Scientist: What is the target, and where does the nanobody sit on it?

Colleague: It is an HPr-rel-A system PqqD family protein from Alphaproteobacteria, possibly a single domain of it. The site spans strands, nearby loops and helices. All structures and binding effects here are inferred by computation, not observed.

Scientist: The target sequence is: MPDPAYRAAPPGALRVEPLGEVTAIFDRRSVQTHLVVSPMPEILEAMGTGDCDAATLAARLAARFDLDGAADVGAILNERLGELAAMGLVERA

The starting nanobody is: QVQLQESGGGLVQAGGSLRLSCAAAGRTSSIELMGWFRQAPGKEREFVGTMILDEEDPYYADSVKGRFIISRDNAKNTVYLQMNSLKPEDTAVYYCAAGTEIIYGMLSFAYWGQGTQVTVSS

The predicted pose of the binder on its target:
């Protein structure tokens, strides 16, 4: 099975407020507020406006951050994307 | 379920102080964070600050940092919002909210009080 693809919330749906170690995300669609830690805000920023799977996301993050290499970054990102989807912050494409 | 009741709202002059209380009742053992929001007329509900109950230090929105202090009474399932140096733009209905960890490192506010009015006059 190919890795799942995800799509971030549409432009303007989320208000993101960094608070130091945590980030508050207000979802205007559900009127819910979530508190999240890294790497969740970074993942959301890197996803862009189209469909994105973990491999594409890993490449985008590696271009911007010093990933620790070696570890299965794709598997880690698939797990994080699933968690974001459970919160409604991304959706399966 | 969890019921939240705010108290302590009222009218105060600019530069003054006010302390809000939020008492939690019901199945409170599942609560992992409590926090404060506010909504002024015609404006979007806005995050004010929160205390994650296993952490020592609260988190605050920039607009209130340095003026508002969140604290709690462990014995009473109660959180407080001490509001100092109040300004007319702090006028709003203030809501207490409580929530749980959905997934490690991700928490959501699931329970809401009915709100208490704070009015700051010049």
């Amino acid at each position: 099975m190919p890795d799942p693809a995800y799509r971030a919330a549409p432009p303007g749906a989320l208000r993101v407020e960094p608070l130091g170690e945590v980030t508050a995300i207000f979802d205007r669609r559900s009127v819910q507020t979530h508190l999240v830690v890294s790497p969740m805000p970074e993942i959301l920023e890197a996803m862009g406006t189209g469909d994105c799977d973990a491999a594409t996301l890993a490449a985008r993050l590696a271009a911007r951050f010093d990933l620790d290499g070696a570890a299965d970054v794709g598997a880690i990102l698939n797990e994080r994307l699933g968690e974001l989807a459970a919160m409604g912050l991304v959706e399966r494409a | 379920q969890v019921q939240l009741q705010e108290s302590g709202g009222g009218l105060v002059q600019a530069g003054g102080s006010l302390r809000l209380s939020c008492a939690a009742a019901g199945r409170t053992s599942s609560i992992e964070l409590m926090g404060w929001f506010r909504q002024a007329p015609g404006k979007e509900r806005e995050f004010v600050g929160t205390m994650i109950l296993d952490e020592e230090d609260p988190y605050y929105a920039d607009s209130v940092k340095g003026r508002f202090i969140i604290s709690r009474d462990n014995a009473k399932n109660t959180v407080y919002l001490q509001m100092n140096s109040l300004k007319p733009e702090d006028t709003a209905v203030y809501y207490c909210a409580a929530g749980t960890e959905i997934i490690y490192g991700m928490l959501s506010f699931a329970y809401w009080g009915q709100g208490t009015q704070v009015t700051v006059s010049s």

Numbering runs sequentially along each chain, without an antibody scheme. Swaps are always in the nanobody, and each mutant is compared with the baseline, the leading design at that point.

Take I52->V, Y59->L and G105->I. In CDR2, I52 touches target L35, and Y59 touches target L19 and V22. In CDR3, G105 has a backbone hydrogen bond to target V37.

Colleague: The mutant ranks far worse, with no reliable binding pose. Smaller CDR2 side chains may cover the hydrophobic surface poorly, or branched isoleucine may strain the loop.

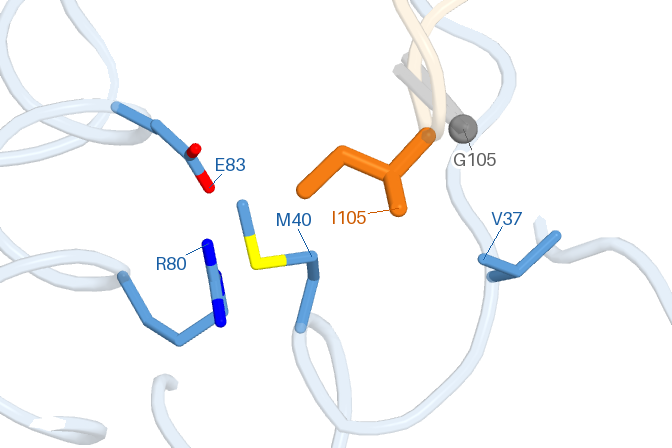
G105->I near target V37, M40, R80 and E83, with the old side chain gray, the new one orange and target residues blue. Here and below, any dashes link polar atoms that lie close in one sampled model; only those that persist from model to model count as bonds in the text.

Scientist: What about Y59->V, L107->H and F109->Q? CDR3 residues L107 and F109 contact target L35 and T33, respectively, through both side chains and backbone hydrogen bonds.

Colleague: That is a large predicted loss, and the complex is uncertain. Putting polar groups where hydrophobic ones cover the target strand may be costly, though Y59 also changes.

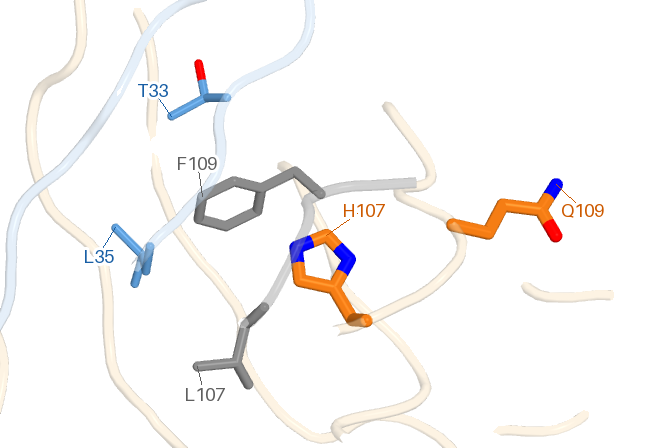
L107->H and F109->Q by target T33 and L35, overlaid on the baseline's pose.

Scientist: And M106->W alone? This CDR3 methionine nestles among target V36, M40, E83, L84 and M87.

Colleague: It is predicted to bind much more weakly, without a dependable pose. The rigid double ring is probably too bulky for this largely hydrophobic pocket.

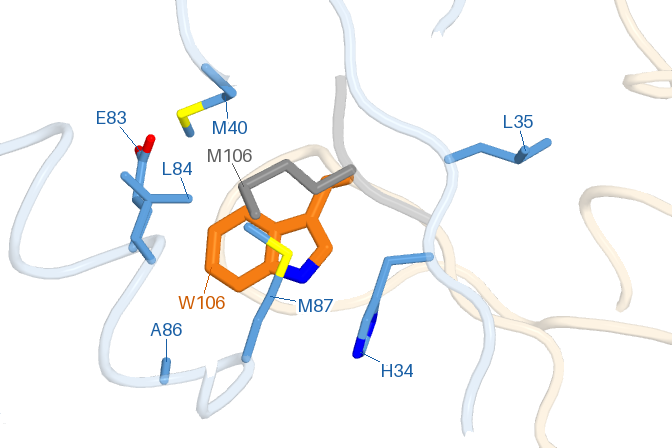
M106->W among target H34, L35, M40, E83, L84, A86 and M87.

Scientist: How do G105->L and L107->V fare, at the backbone bonds to target V37 and L35?

Colleague: They are predicted to be tolerated, and the baseline stays. Both bonds survive. L105 adds contact with target V37 and M40, while V107 gives up side-chain contact with L35. The effects may cancel, but glycine appears dispensable.

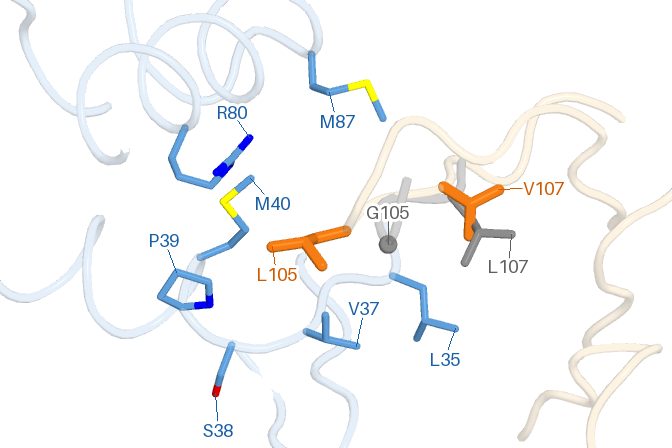
G105->L and L107->V near target L35, V37, P39 and M40.

Scientist: Consider Y59->N, I102->S and M106->V. Y59 covers target L19 and V22, CDR3's I102 touches target M87, and M106 occupies the pocket.

Colleague: Predicted affinity decreases sharply, and no convincing complex emerges. Each swap shrinks a side chain that meets hydrophobic surface, so the costs may accumulate.

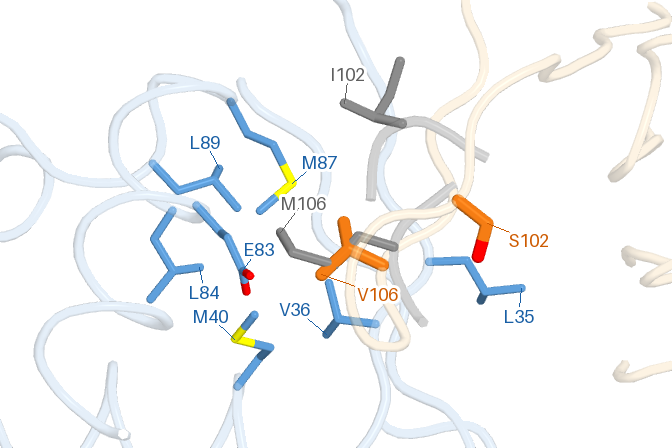
M106->V and I102->S near target V36, M40, L84 and M87.

Scientist: What of M106->I, in that pocket between target V36 and M87?

Colleague: It ranks about the same and is not kept. Isoleucine retains the hydrophobic contacts and trades target E83 for H34, while nanobody Y104 picks up target R80. A similarly sized nonpolar residue seems to serve about equally well.

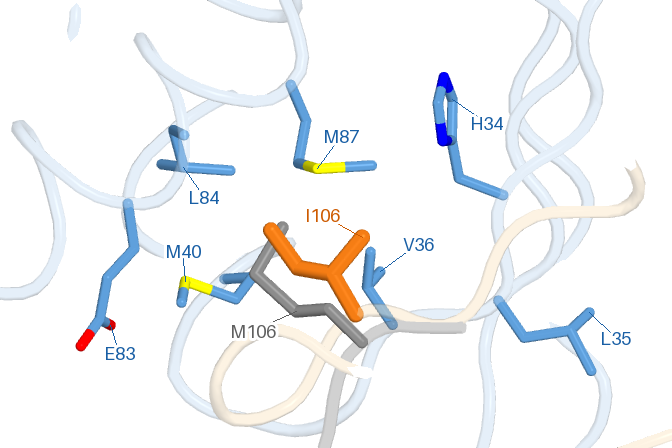
M106->I among target H34, V36, M40, L84 and M87.

Scientist: Now I102->V, L107->F and F109->S, where the old residues touch target M87, L35 and T33, respectively.

Colleague: The set is predicted to be very damaging, leaving the pose unresolved. Added bulk at 107 or the missing ring at 109 could upset the pairing with the target strand.

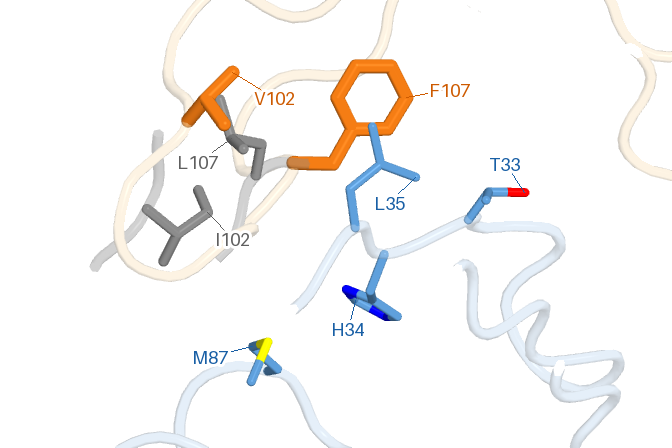
L107->F and I102->V near target T33, H34, L35 and M87.

Scientist: And I102->V by itself, beside target M87?

Colleague: Predicted affinity is essentially unchanged, so the baseline stands. Valine has no persistent target contact, and framework E44 loses its packing against target R28. The I102 contact looks minor, which points to the swaps at 107 and 109 for the previous loss.

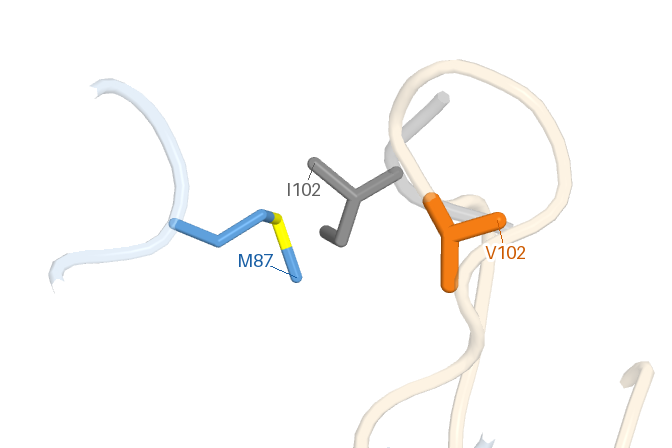
I102->V beside target M87.

Scientist: What happens with L33->F and F109->M? Nanobody L33, in CDR1, touches target L35, while F109 lies against target T33.

Colleague: The pair ranks far worse, with no trustworthy placement. A ring at 33 may crowd the interface, or flexible methionine may substitute poorly for the flat ring at 109.

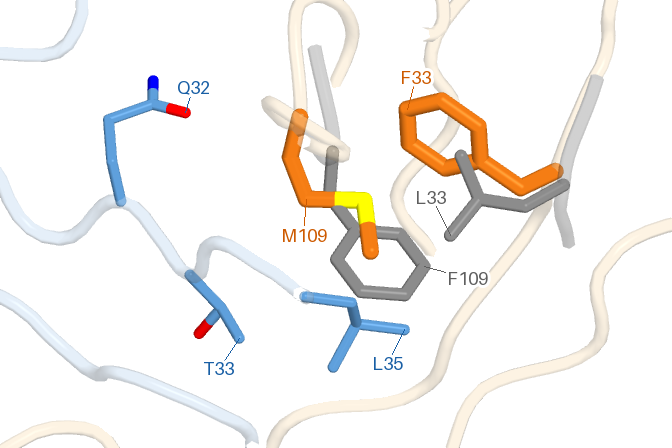
F109->M and L33->F near target Q32, T33 and L35.

Scientist: And L33->A, at that same contact with target L35?

Colleague: It is predicted to bind more tightly and becomes the baseline. Alanine makes no lasting target contact, so the contacts do not explain the gain. Perhaps the smaller residue lets CDR3 settle more comfortably.

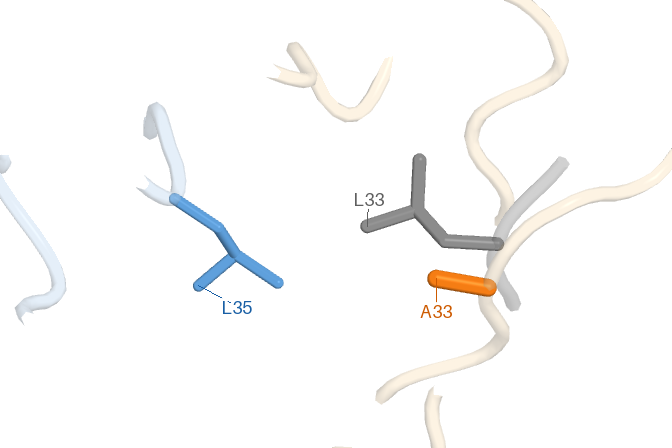
L33->A beside target L35.

Scientist: From there, take I52->L, Y59->W and Y104->N. I52 meets target L35, Y59 meets L19 and V22, and CDR3's Y104 rests against target E83.

Colleague: That brings a large predicted loss. W59 keeps its partners and N104 hydrogen-bonds to E83, but L52 and L107 lose packing against L35, and nanobody E44 leaves target F26. The new bond may not repay the looser fit.

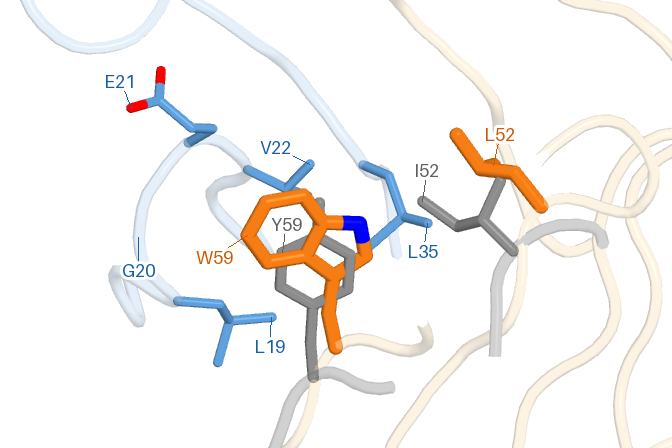
Y59->W and I52->L near target L19, E21, V22 and L35.

Scientist: How about Y104->T, S108->G and F109->L? Y104 touches target E83, CDR3's S108 hydrogen-bonds to target H34, and F109 now spans target T33 and L35.

Colleague: Predicted affinity decreases greatly, and the docking is uncertain. Glycine removes a hydroxyl and adds flexibility, while the other swaps remove rings. Any of these could contribute.

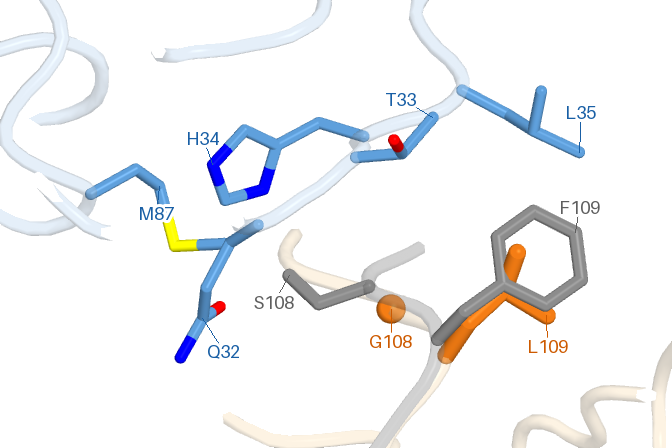
F109->L and S108->G near target T33, H34 and L35, overlaid on the baseline's pose.

Scientist: And Y59->H with Y104->S, replacing the tyrosines against target L19 and V22 and against target E83?

Colleague: The mutant ranks worse. Both positions keep their partners, with H59 adding a hydrogen bond to the L19 backbone and S104 one to E83. Such bonds compete with water and may be worth less than the tyrosines' broad surfaces.

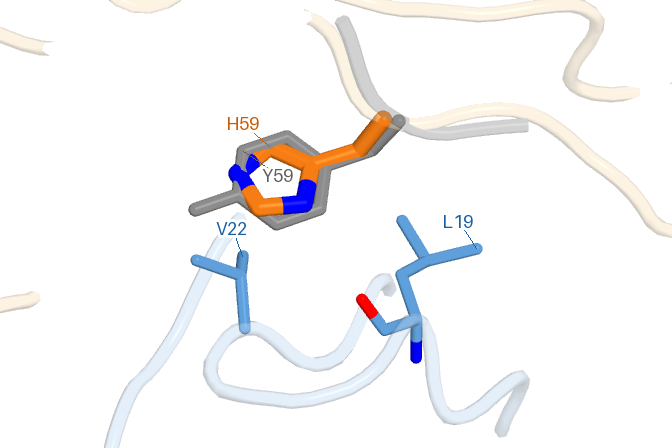
Y59->H beside target L19 and V22.

Scientist: What do I103->Y and L107->I do? In this baseline, CDR3's I103 has no consistent target contact, while L107 has its backbone bond and side-chain contact with target L35.

Colleague: They are predicted to be advantageous, and both carry forward. Y103 reaches target E83, A86 and M87. I107 keeps only the backbone bond, and G105 regains its bond to V37, absent in the preceding baseline, though Y104 and M106 lose E83. The ring may cover the helix better, or isoleucine may favor a strand-like backbone.

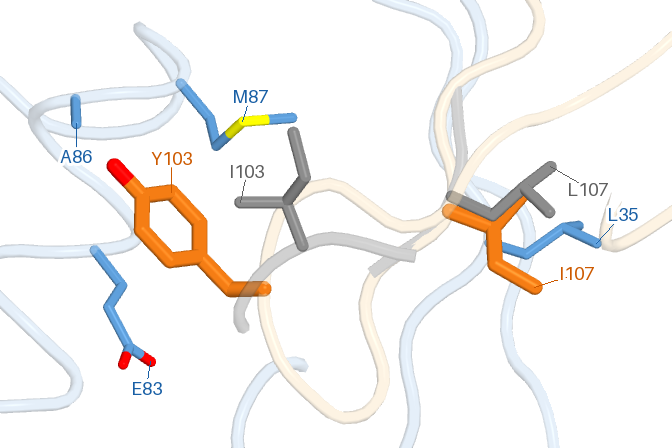
L107->I and I103->Y near target L35, E83, A86 and M87.

Scientist: Consider Y103->E and S108->P, at that helix contact and the hydrogen bond to target H34.

Colleague: The mutant is predicted to bind far more weakly. Both new residues touch only target M87. Y104 regains E83, but the bonds to H34 and V37 disappear. Glutamate may be repelled by E83, and proline may distort the paired backbone.

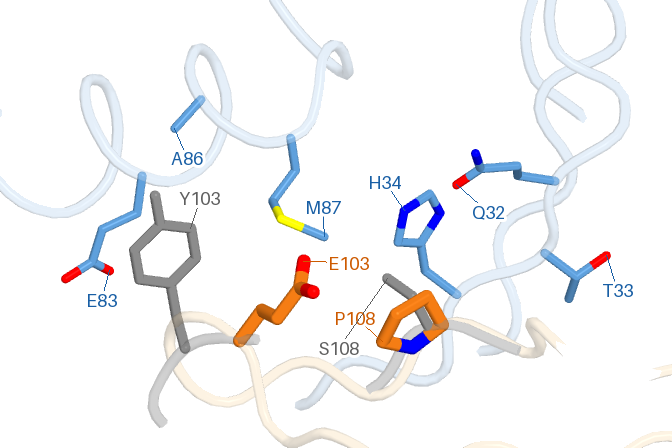
S108->P and Y103->E near target H34, E83, A86 and M87.

Scientist: Take D57->K, T100->V and M106->F. Neither D57 in CDR2 nor T100 in CDR3 engages the target consistently, and M106 now touches target V36, M40 and M87.

Colleague: Predicted affinity increases, and this becomes the baseline. K57 forms a salt bridge with target E21, F106 extends the pocket contacts to H34 and L89, and V100 stays out of contact. I52 loses target L35, and Y103 loses A86. Complementary charge and a fuller pocket are both plausible causes, but neither is isolated.

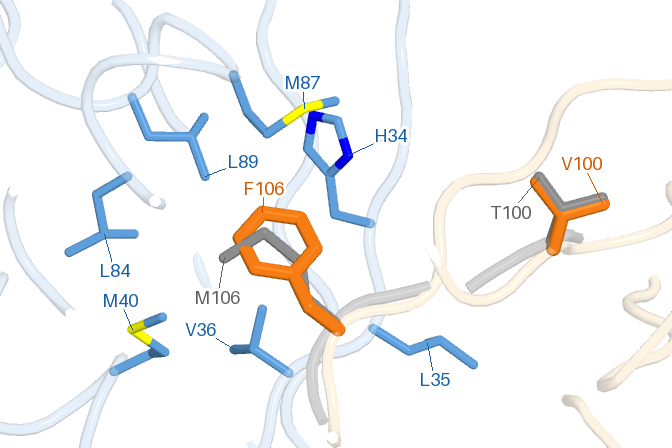
M106->F and T100->V with target H34, V36, M40, M87 and L89.

Scientist: What about G105->D, F106->Y and I107->F? G105 and I107 bond to the backbone of target V37 and L35, flanking F106 in the pocket.

Colleague: They are predicted to be highly damaging. D105 touches V37 without the bond, and Y106 loses H34, M87 and L89 while gaining V37. F107 keeps its bond and adds packing against L35, and Y103 recovers target A86. The pocket may disfavor a hydroxyl, or aspartate may disturb the backbone pairing.

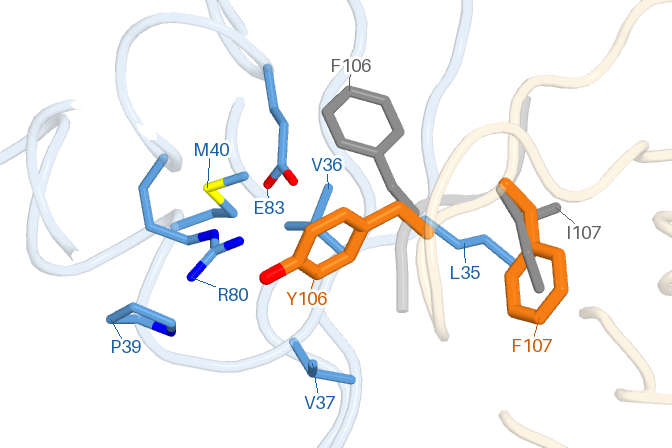
F106->Y and I107->F near target L35, V36, V37 and M40.

Scientist: And Y59->V, G105->D and F109->Y? Y59 covers target L19 and V22, G105 bonds to V37, and F109 lies on T33 and L35.

Colleague: This ranks far worse. Y109 preserves its contacts, but V59 loses V22 and D105 again lacks the backbone bond. Nanobody R45, T50 and K57 also lose target V31, L35 and E21, respectively. That pattern suggests the swaps at 59 and 105 matter more.

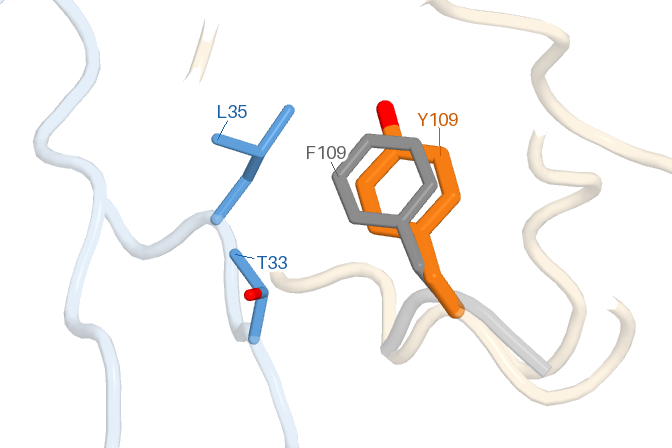
F109->Y beside target T33 and L35.

Scientist: Which design leads overall?

Colleague: The one carrying L33->A, D57->K, T100->V, I103->Y, M106->F and L107->I. It ranks far better than the start, with a confidently predicted interface. Its sequence is: QVQLQESGGGLVQAGGSLRLSCAAAGRTSSIEAMGWFRQAPGKEREFVGTMILDEEKPYYADSVKGRFIISRDNAKNTVYLQMNSLKPEDTAVYYCAAGVEIYYGFISFAYWGQGTQVTVSS

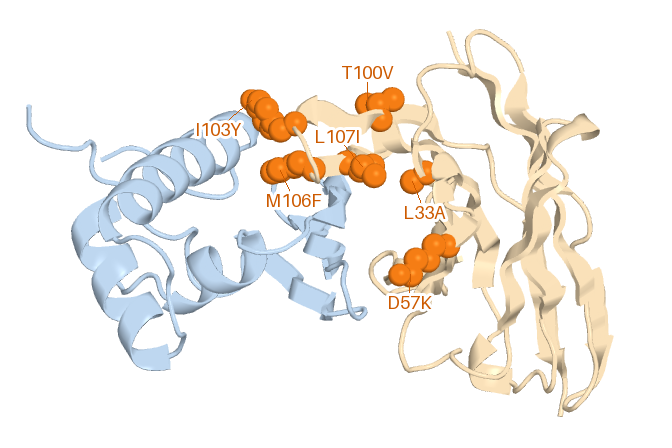
The final complex, with the target pale blue, the nanobody pale orange and changed side chains as orange spheres.

Scientist: So what does this target want from a binder?

Colleague: The predictions favor CDR3 pairing with the target backbone, from 105, 107 and 109 to V37, L35 and T33, with S108 bonding to target H34. Position 106 suits a nonpolar side chain that fills the pocket around target V36, M40 and M87, such as phenylalanine, methionine or isoleucine. They also favor a small residue at 33 and, as parts of combined swaps, tyrosine at 103 against the helix, isoleucine at 107 and lysine at 57 opposite target E21.

The framework contributes too: F37 and F47 touch target T33 and L19, E44 forms a salt bridge with target R28, and R45 bonds to the backbone of target V31. Nanobody Y59, S108 and F109 look worth keeping, since every mutant altering them ranks worse, though none changes alone.

The clearest thing to avoid is tryptophan at 106. Combined swaps also argue against tyrosine there, acidic residues at 103 or 105, phenylalanine at 107, proline at 108, and trading broad hydrophobic contact for small polar side chains.